The target was the TonB C-terminal domain-containing protein from an Archangium species.

Target sequence: MDRPGDVVLFQEGLMEKPRLLSGPIPRYTQEALQQRVEGTFIARCIITREGETEGCCVVKPLAQAEPAATRAQEEQRYQPAVWRHMDAVILSALYEQRYTPITWQGQPLDVDYTFTITLSRHRP

Starting nanobody, numbered sequentially along the chain: DVQLVESGGGLVQPGGSLRLSCAASESTISNYAIAWYRQGPGEQRELVAVIFSDGNTKYADSVKGRFTISRDNAKNMVYLLMSNLRPEDTAVYYCNRLFSEPWGQGTQVTVSS

The predicted pose of the binder on its target:
């Protein structure tokens, strides 16, 4: 994945994990609850030196490769648009969130950070 | 992806100077944070110097005052000028985007009398 030149990969041990300052927490859609959407969503986003999220790319969507998605396919009830919509809800939330800026040796940096979001079967 | 190639290594006497070069073949690197690293025999690779796109620089304490990292955007090059070299500076030197992979083959610097 290509990143702008000054963007660096997050370095555990050299950088403190960013903390959420503001922005929405993703919530289940009604359809996602009915479809029993669950699993792990993974995206890489740039956390800018100003604490904004940008440039997200999805590494692992919910829409495939989850036991719950495979079970729904086997039961012939899988509605992939519902899972993709939930992916979009999570991604939209990430773009609206703000984080503490990441520093390295006192230098604020634009950092490529991996977000892992796990959904379990709950009502909202 | 950016491919970076190191050159300019060699054998030098203690107290001597050497300039390493870091060349990009396909991409303009003027907006990149470029770092020099080194790995001595049996040692872990360590960061030596970094230059950011705005020209700001940072150095490992072990090389401050002796090494200078610089950028020539017209030639699409980054340099490491090493002065007052010591035997402990002996290593394979690598350039790369800061905190990035993969690594090139590097260029060997040997400081020996």
């Amino acid at each position: 994945m290509d990143r702008p030149g000054d963007v660096v990969l997050f370095q555990e041990g050299l950088m403190e994990k960013p903390r959420l300052l503001s922005g929405p927490i993703p919530r289940y859609t009604q359809e996602a609850l009915q479809q029993r959407v669950e699993g792990t969503f993974i995206a890489r986003c740039i956390i800018t030196r100003e604490g904004e999220t940008e440039g997200c790319c999805v590494v692992k969507p919910l829409a495939q490769a989850e036991p719950a998605a495979t079970r729904a396919q086997e039961e012939q009830r899988y509605q992939p648009a519902v899972w993709r919509h939930m992916d979009a809800v999570i991604l939209s939330a990430l773009y609206e969130q703000r984080y503490t800026p990441i520093t390295w040796q006192g230098q604020p940096l634009d950092v490529d950070y991996t977000f892992t979001i796990t959904l379990s079967r709950h009502r909202p | 992806d950016v491919q970076l190639v190191e050159s300019g290594g060699g054998l030098v006497q203690p107290g001597g100077s050497l300039r390493l070069s870091c060349a990009a073949s396909e991409s303009t690197i003027s907006n990149y944070a470029i770092a020099w690293y080194r790995q001595g025999p049996g040692e872990q690779r360590e960061l030596v110097a970094v230059i950011f796109s705005d020209g700001n620089t940072k150095y490992a304490d072990s090389v401050k005052g002796r090494f200078t990292i610089s950028r020539d955007n017209a030639k699409n090059m980054v340099y490491l000028l090493m002065s007052n070299l010591r035997p402990e500076d002996t290593a394979v030197y690598y350039c790369n985007r800061l905190f990035s992979e993969p690594w090139g083959q590097g260029t060997q610097v040997t400081v020996s009398s």

All structures and binding outcomes described here were predicted by computation, and none was measured.

## Variant 1: Shrinking two phenylalanines

F52G and F99L altered the starting nanobody. In CDR2, F52 had rested on target L109, while F99 in CDR3 had packed against target V8, Q11, L14, M15 and W104.

The modelled interface deteriorated, and no reliable binding pose emerged. Glycine removes a side chain and leucine covers less area than a ring, so lost nonpolar packing was a plausible cause.

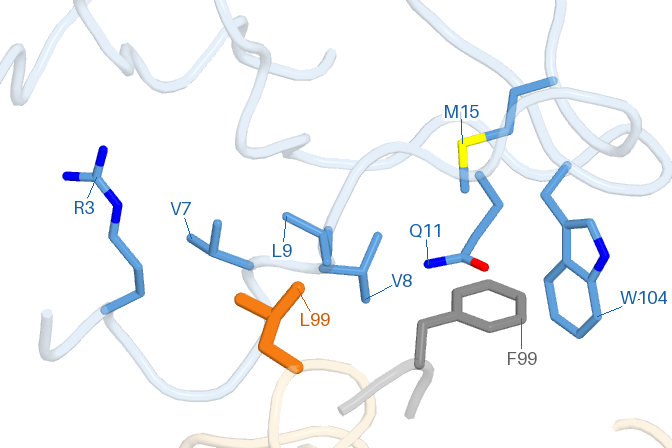
F99L laid onto the earlier pose near target V8, Q11, M15 and W104, with the old side chain gray, the new one orange and target residues blue. Each close-up shows one of several predicted models, with close polar atoms joined by dashes; the text follows the consensus of the predictions, so the two can differ.

## Variant 2: Exchanging polar residues

N31S changed a CDR1 residue that shared a backbone hydrogen bond with target D6. K58Q replaced a CDR2 lysine that lay against target W104 and Q107 and hydrogen-bonded to the Q105 backbone.

This pair also weakened the modelled interface, leaving the nanobody's placement uncertain. Glutamine can donate hydrogen bonds, but it lacks lysine's charge and reach, which may have mattered.

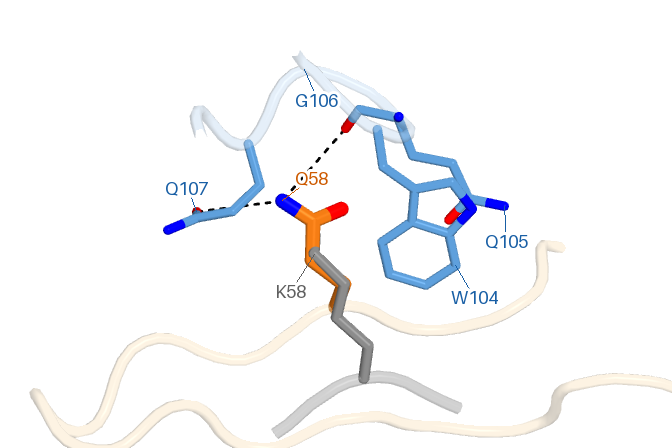
K58Q beside target W104, Q105 and Q107.

## Variant 3: Adding polar groups

V50K put a charge on a CDR2 position that touched target W104. F99Y added a hydroxyl to the ring nestled among target V8, Q11, L14, M15 and W104.

The modelled interface deteriorated, with no dependable pose. Burying a polar group without a partner is costly, and either substitution could have incurred that cost.

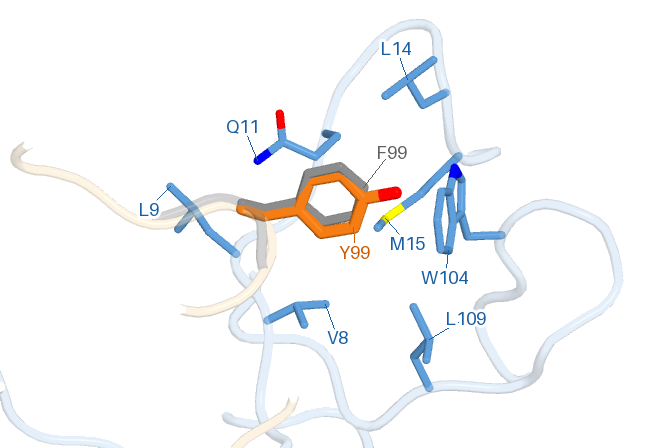
F99Y laid onto the earlier pose near target V8, L14, M15 and W104.

## Variant 4: Introducing rings

N31H altered the backbone partner of target D6, and V50W enlarged the valine beside target W104.

Again the modelled interface worsened, and the complex could not be placed with confidence. A space suited to valine may have been too tight for tryptophan, although the histidine could also have contributed.

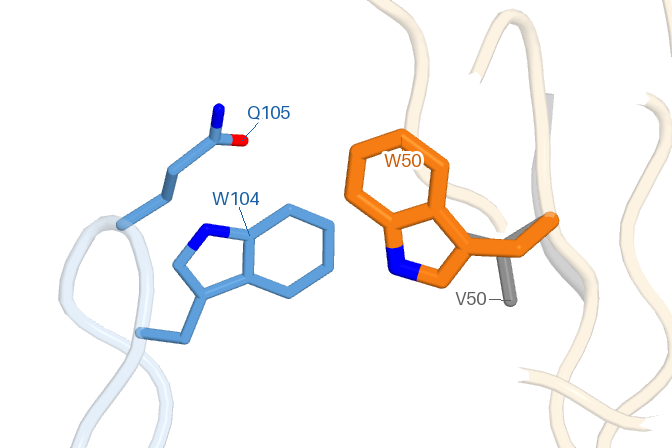
V50W near target W104 and Q105.

## Variant 5: Tryptophan and asparagine

F52W enlarged the ring on target L109, while F99N put a small amide into the largely nonpolar patch around target V8, L14, M15 and W104.

The modelled interface deteriorated and no clear pose was found. Asparagine seemed a poor match for this patch, but every substitution for F99 had come with a second change, leaving its share unknown.

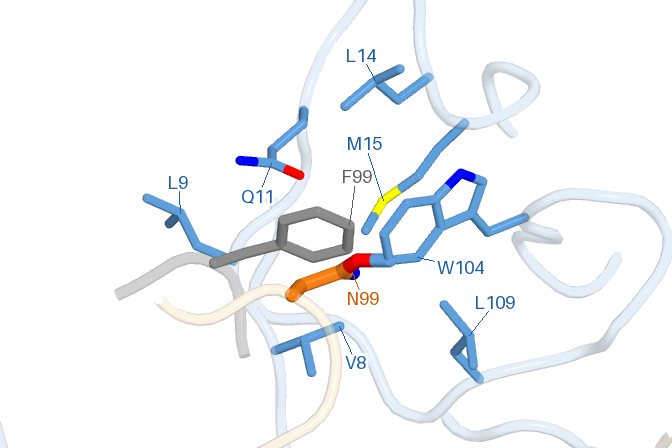
F99N among target V8, Q11, L14, M15 and W104.

## Variant 6: Larger nonpolar side chains

A33I changed a CDR1 alanine whose backbone hydrogen-bonded to target G5 and D6. L98F enlarged a CDR3 leucine that packed against target V8 and W104.

The modelled interface improved greatly, making this variant the current lead. I33 kept the G5 bond and now packed against D6, while F98 retained the leucine's partners. Binder F99 gained a backbone hydrogen bond with target L9. Added packing apparently outweighed the loss of hydrogen bonds from binder positions 31, 33 and 53 to D6, and of K58's contact with target Q107, though neither substitution could be credited alone.

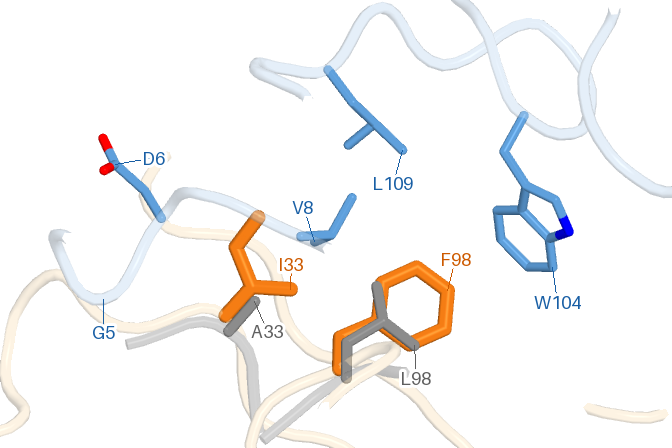
A33I and L98F with target G5, D6, V8 and W104.

## Variant 7: Aromatics around W104

K58Y and F98W were introduced into the current lead. K58 had touched target W104 and bonded to the Q105 backbone, and F98 had contacted target V8 and W104.

A sharp deterioration of the modelled interface followed. Y58 stayed on W104 but lost the hydrogen bond. W98 additionally reached target L109, yet neighbouring F99 lost its V8 and W104 packing and its L9 bond, suggesting that the larger ring crowded it.

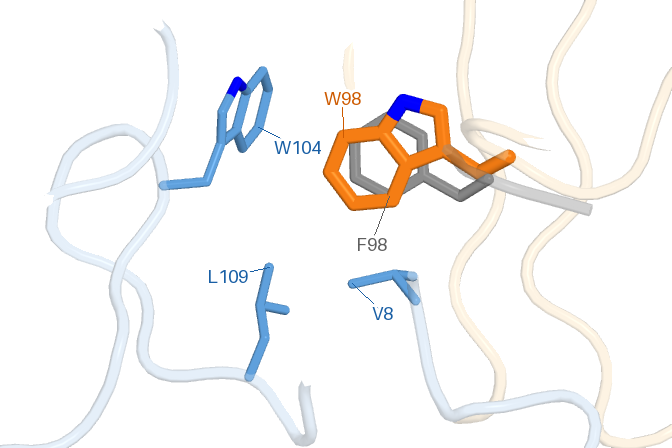
F98W against target V8, W104 and L109.

## Variant 8: Shifting polarity in CDR2

F52Y added a hydroxyl to a ring that, in the current lead, contacted target W104, Q107 and L109. K58L replaced the hydrogen-bond donor to the target's Q105 backbone.

The modelled interface deteriorated markedly, and no trustworthy pose remained. Leucine could not have made that bond, and the tyrosine hydroxyl may have lacked room or a partner.

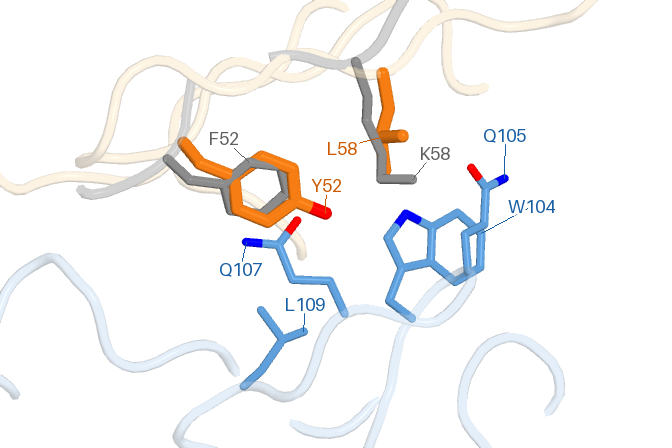
F52Y and K58L near target W104, Q105, Q107 and L109.

## Variant 9: Swapping ring and branch

I33F changed the residue against target G5 and D6, and F52I changed the one against target W104, Q107 and L109.

The result was a much poorer modelled interface, without a settled pose. Both positions stayed hydrophobic, so shape was the likelier problem, perhaps a ring too bulky for position 33.

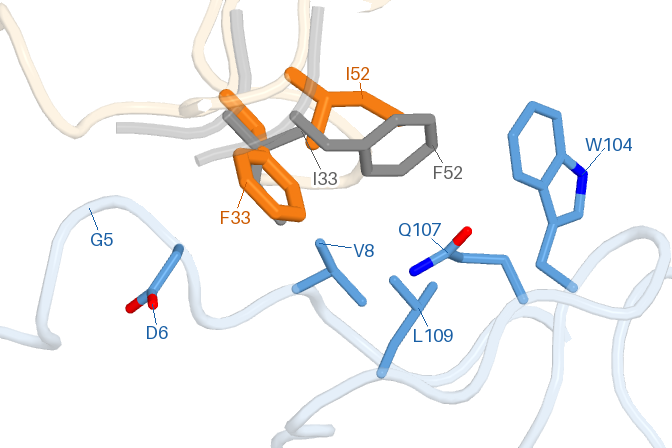
I33F and F52I with target G5, D6, W104, Q107 and L109.

## Variant 10: Threonine and leucine

N31T altered a residue that now only grazed target G5 and D6. F98L restored the original leucine at the position facing target V8 and W104.

The modelled interface improved, and this became the current lead, carrying N31T and A33I. T31 remained peripheral, and L98 kept both partners. K58 gained packing against target Q105, while F99 lost its backbone bond with target L9. These small shifts did not clearly explain the gain, but a ring at position 98 was evidently dispensable.

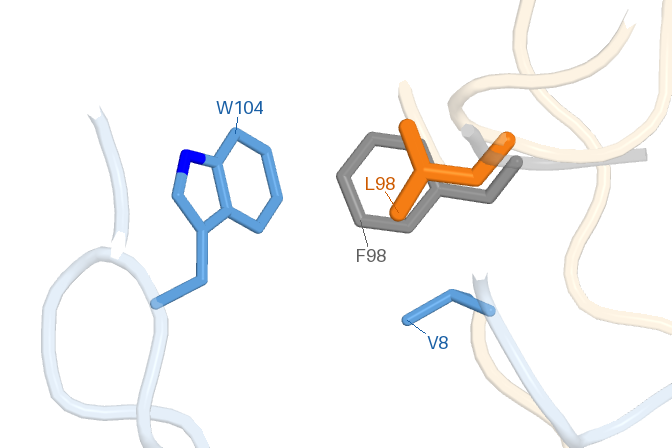
F98L against target V8 and W104.

## Variant 11: An acid and an isomer

Y32D replaced a CDR1 tyrosine resting on target G5. I33L moved the branch point of the side chain that packed against target D6.

Relative to the new lead, the modelled interface deteriorated. D32 still touched G5, and L33 kept the isoleucine's contacts while adding target V8. Repulsion between the new aspartate and the target's acidic D6 was one possible reason, and loss of the ring was another.

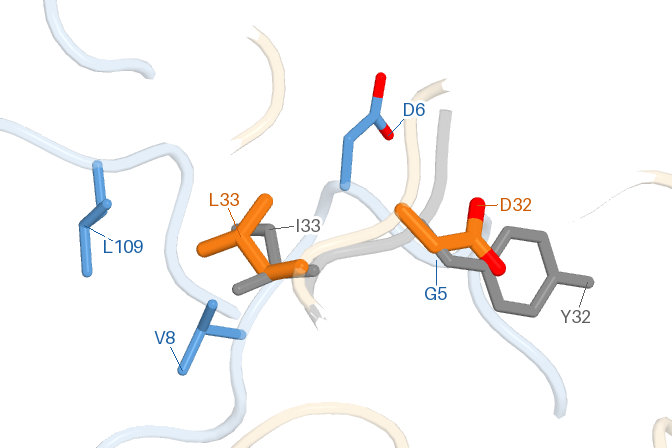
I33L and Y32D near target G5, D6 and V8.

## Variant 12: Small polar residues in CDR2

S53N changed a serine with only marginal contact to target D6. K58S shortened the lysine that lay along target W104 and Q105 and bonded to the latter's backbone.

The modelled interface deteriorated steeply. N53 stayed marginal, while S58 hydrogen-bonded to Q105 but packed against neither residue. A hydrogen bond alone apparently could not replace lysine's long side chain.

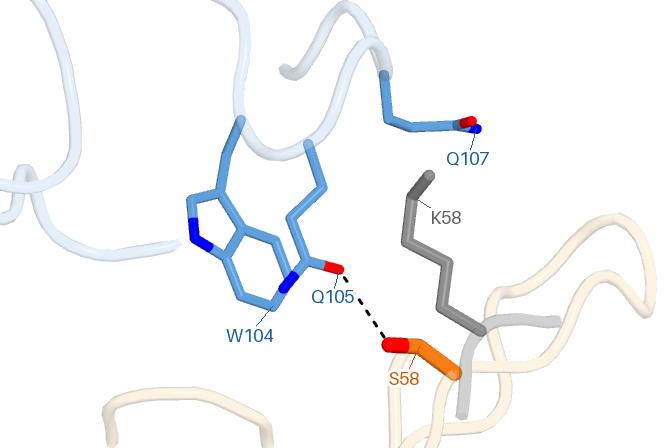
K58S near target W104, Q105 and Q107.

## Variant 13: Isoleucine and tyrosine

T31I made a position at the fringe of target G5 and D6 nonpolar. F52Y again added a hydroxyl to the ring on target W104, Q107 and L109.

The modelled interface became far worse, and no credible pose was obtained. Both variants containing Y52 had now behaved this way, which cast suspicion on the hydroxyl without isolating it.

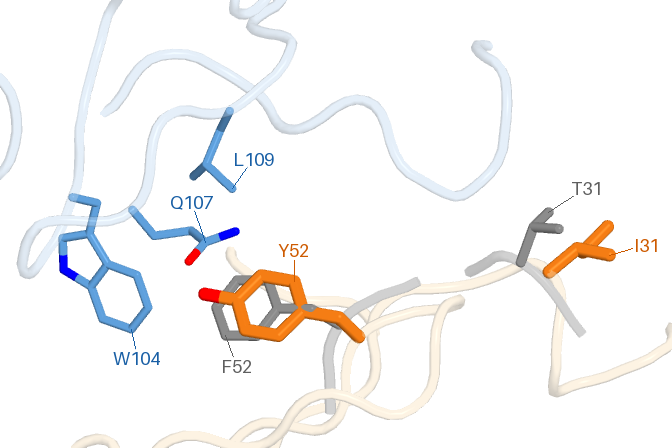
F52Y and T31I, shown with target W104, Q107 and L109.

## Variant 14: Two shorter side chains

Y32N removed the ring over target G5, and K58T replaced the lysine along target W104 and Q105.

Here too the modelled interface deteriorated substantially. N32 retained the G5 contact, and T58 both packed against and hydrogen-bonded to Q105, but it fell short of W104. That loss, shared with S58, was a likely contributor, as was the missing tyrosine ring.

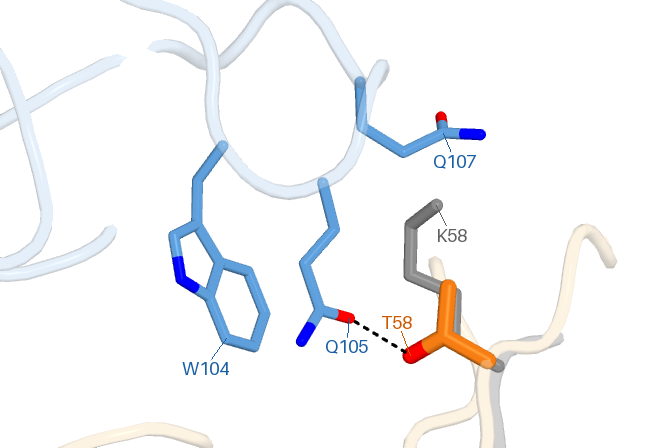
K58T beside target W104, Q105 and Q107.

## Variant 15: Neighbours in CDR2

F52I replaced the ring contacting target W104, Q107 and L109, and S53H enlarged the serine that skimmed target D6.

The modelled interface was essentially unchanged, so the current lead was kept. I52 touched only Q107, but H53 packed against D6 and hydrogen-bonded to target R49. Gains at one position may have offset losses at the other.

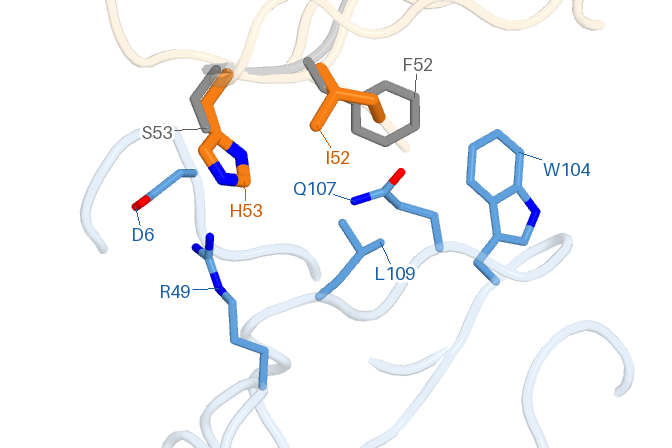
F52I and S53H with target D6, R49, W104, Q107 and L109.

## Variant 16: Arginine and histidine

T31R and S53H changed two residues that made only glancing contact, T31 with target G5 and D6, and S53 with D6.

The modelled interface deteriorated considerably. R31 formed no salt bridge with D6, and H53 packed against D6 without bonding to target R49. Binder K58 even gained contact with target Q107, so the contacts left this large decline unexplained.

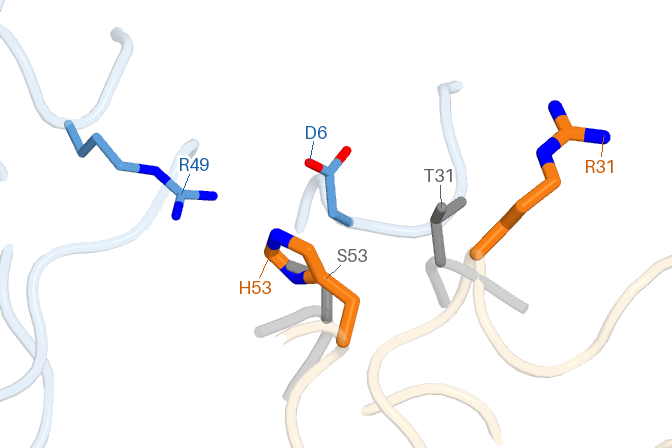
T31R and S53H near target D6 and R49.

## What the predictions favored

The best design was variant 10, which carried N31T and A33I. Its modelled interface was far better than the starting one, although it was predicted with only moderate confidence.

Final sequence: DVQLVESGGGLVQPGGSLRLSCAASESTISTYIIAWYRQGPGEQRELVAVIFSDGNTKYADSVKGRFTISRDNAKNMVYLLMSNLRPEDTAVYYCNRLFSEPWGQGTQVTVSS

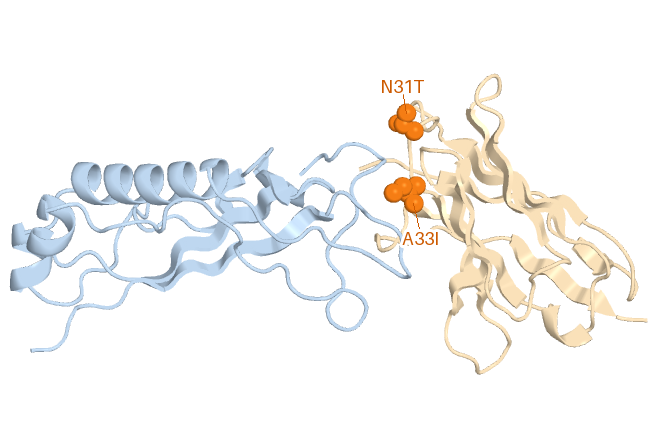
The final complex, with the target pale blue, the binder pale orange and side chains differing from the start as orange spheres.

The predictions favored a binder that engaged two loop regions of the target, the N-terminal stretch and the segment from W104 to L109. Binder L47, V50, F52, K58, L98 and F99 surrounded target W104. The preferred side chains were compact and nonpolar at 50 and 98, phenylalanine at 52 and 99, and lysine at 58, which combined packing with a hydrogen bond to the target's Q105 backbone. Binder N56 added a bond to target Q107.

Along the N-terminal stretch, the models favored Y32 over target G5 and a branched I33 against target D6, with threonine at the peripheral position 31. Backbone hydrogen bonds from I33 to target G5, and bonds from R97 to the backbone of target R3 and P4, completed the contact.

Because substitutions came in pairs, individual preferences remained inferences. Taken together, the predictions argued against replacing K58 or F99, removing the ring at 32, adding polar groups at 50 or 52, and placing oversized rings at 33, 50 or 98.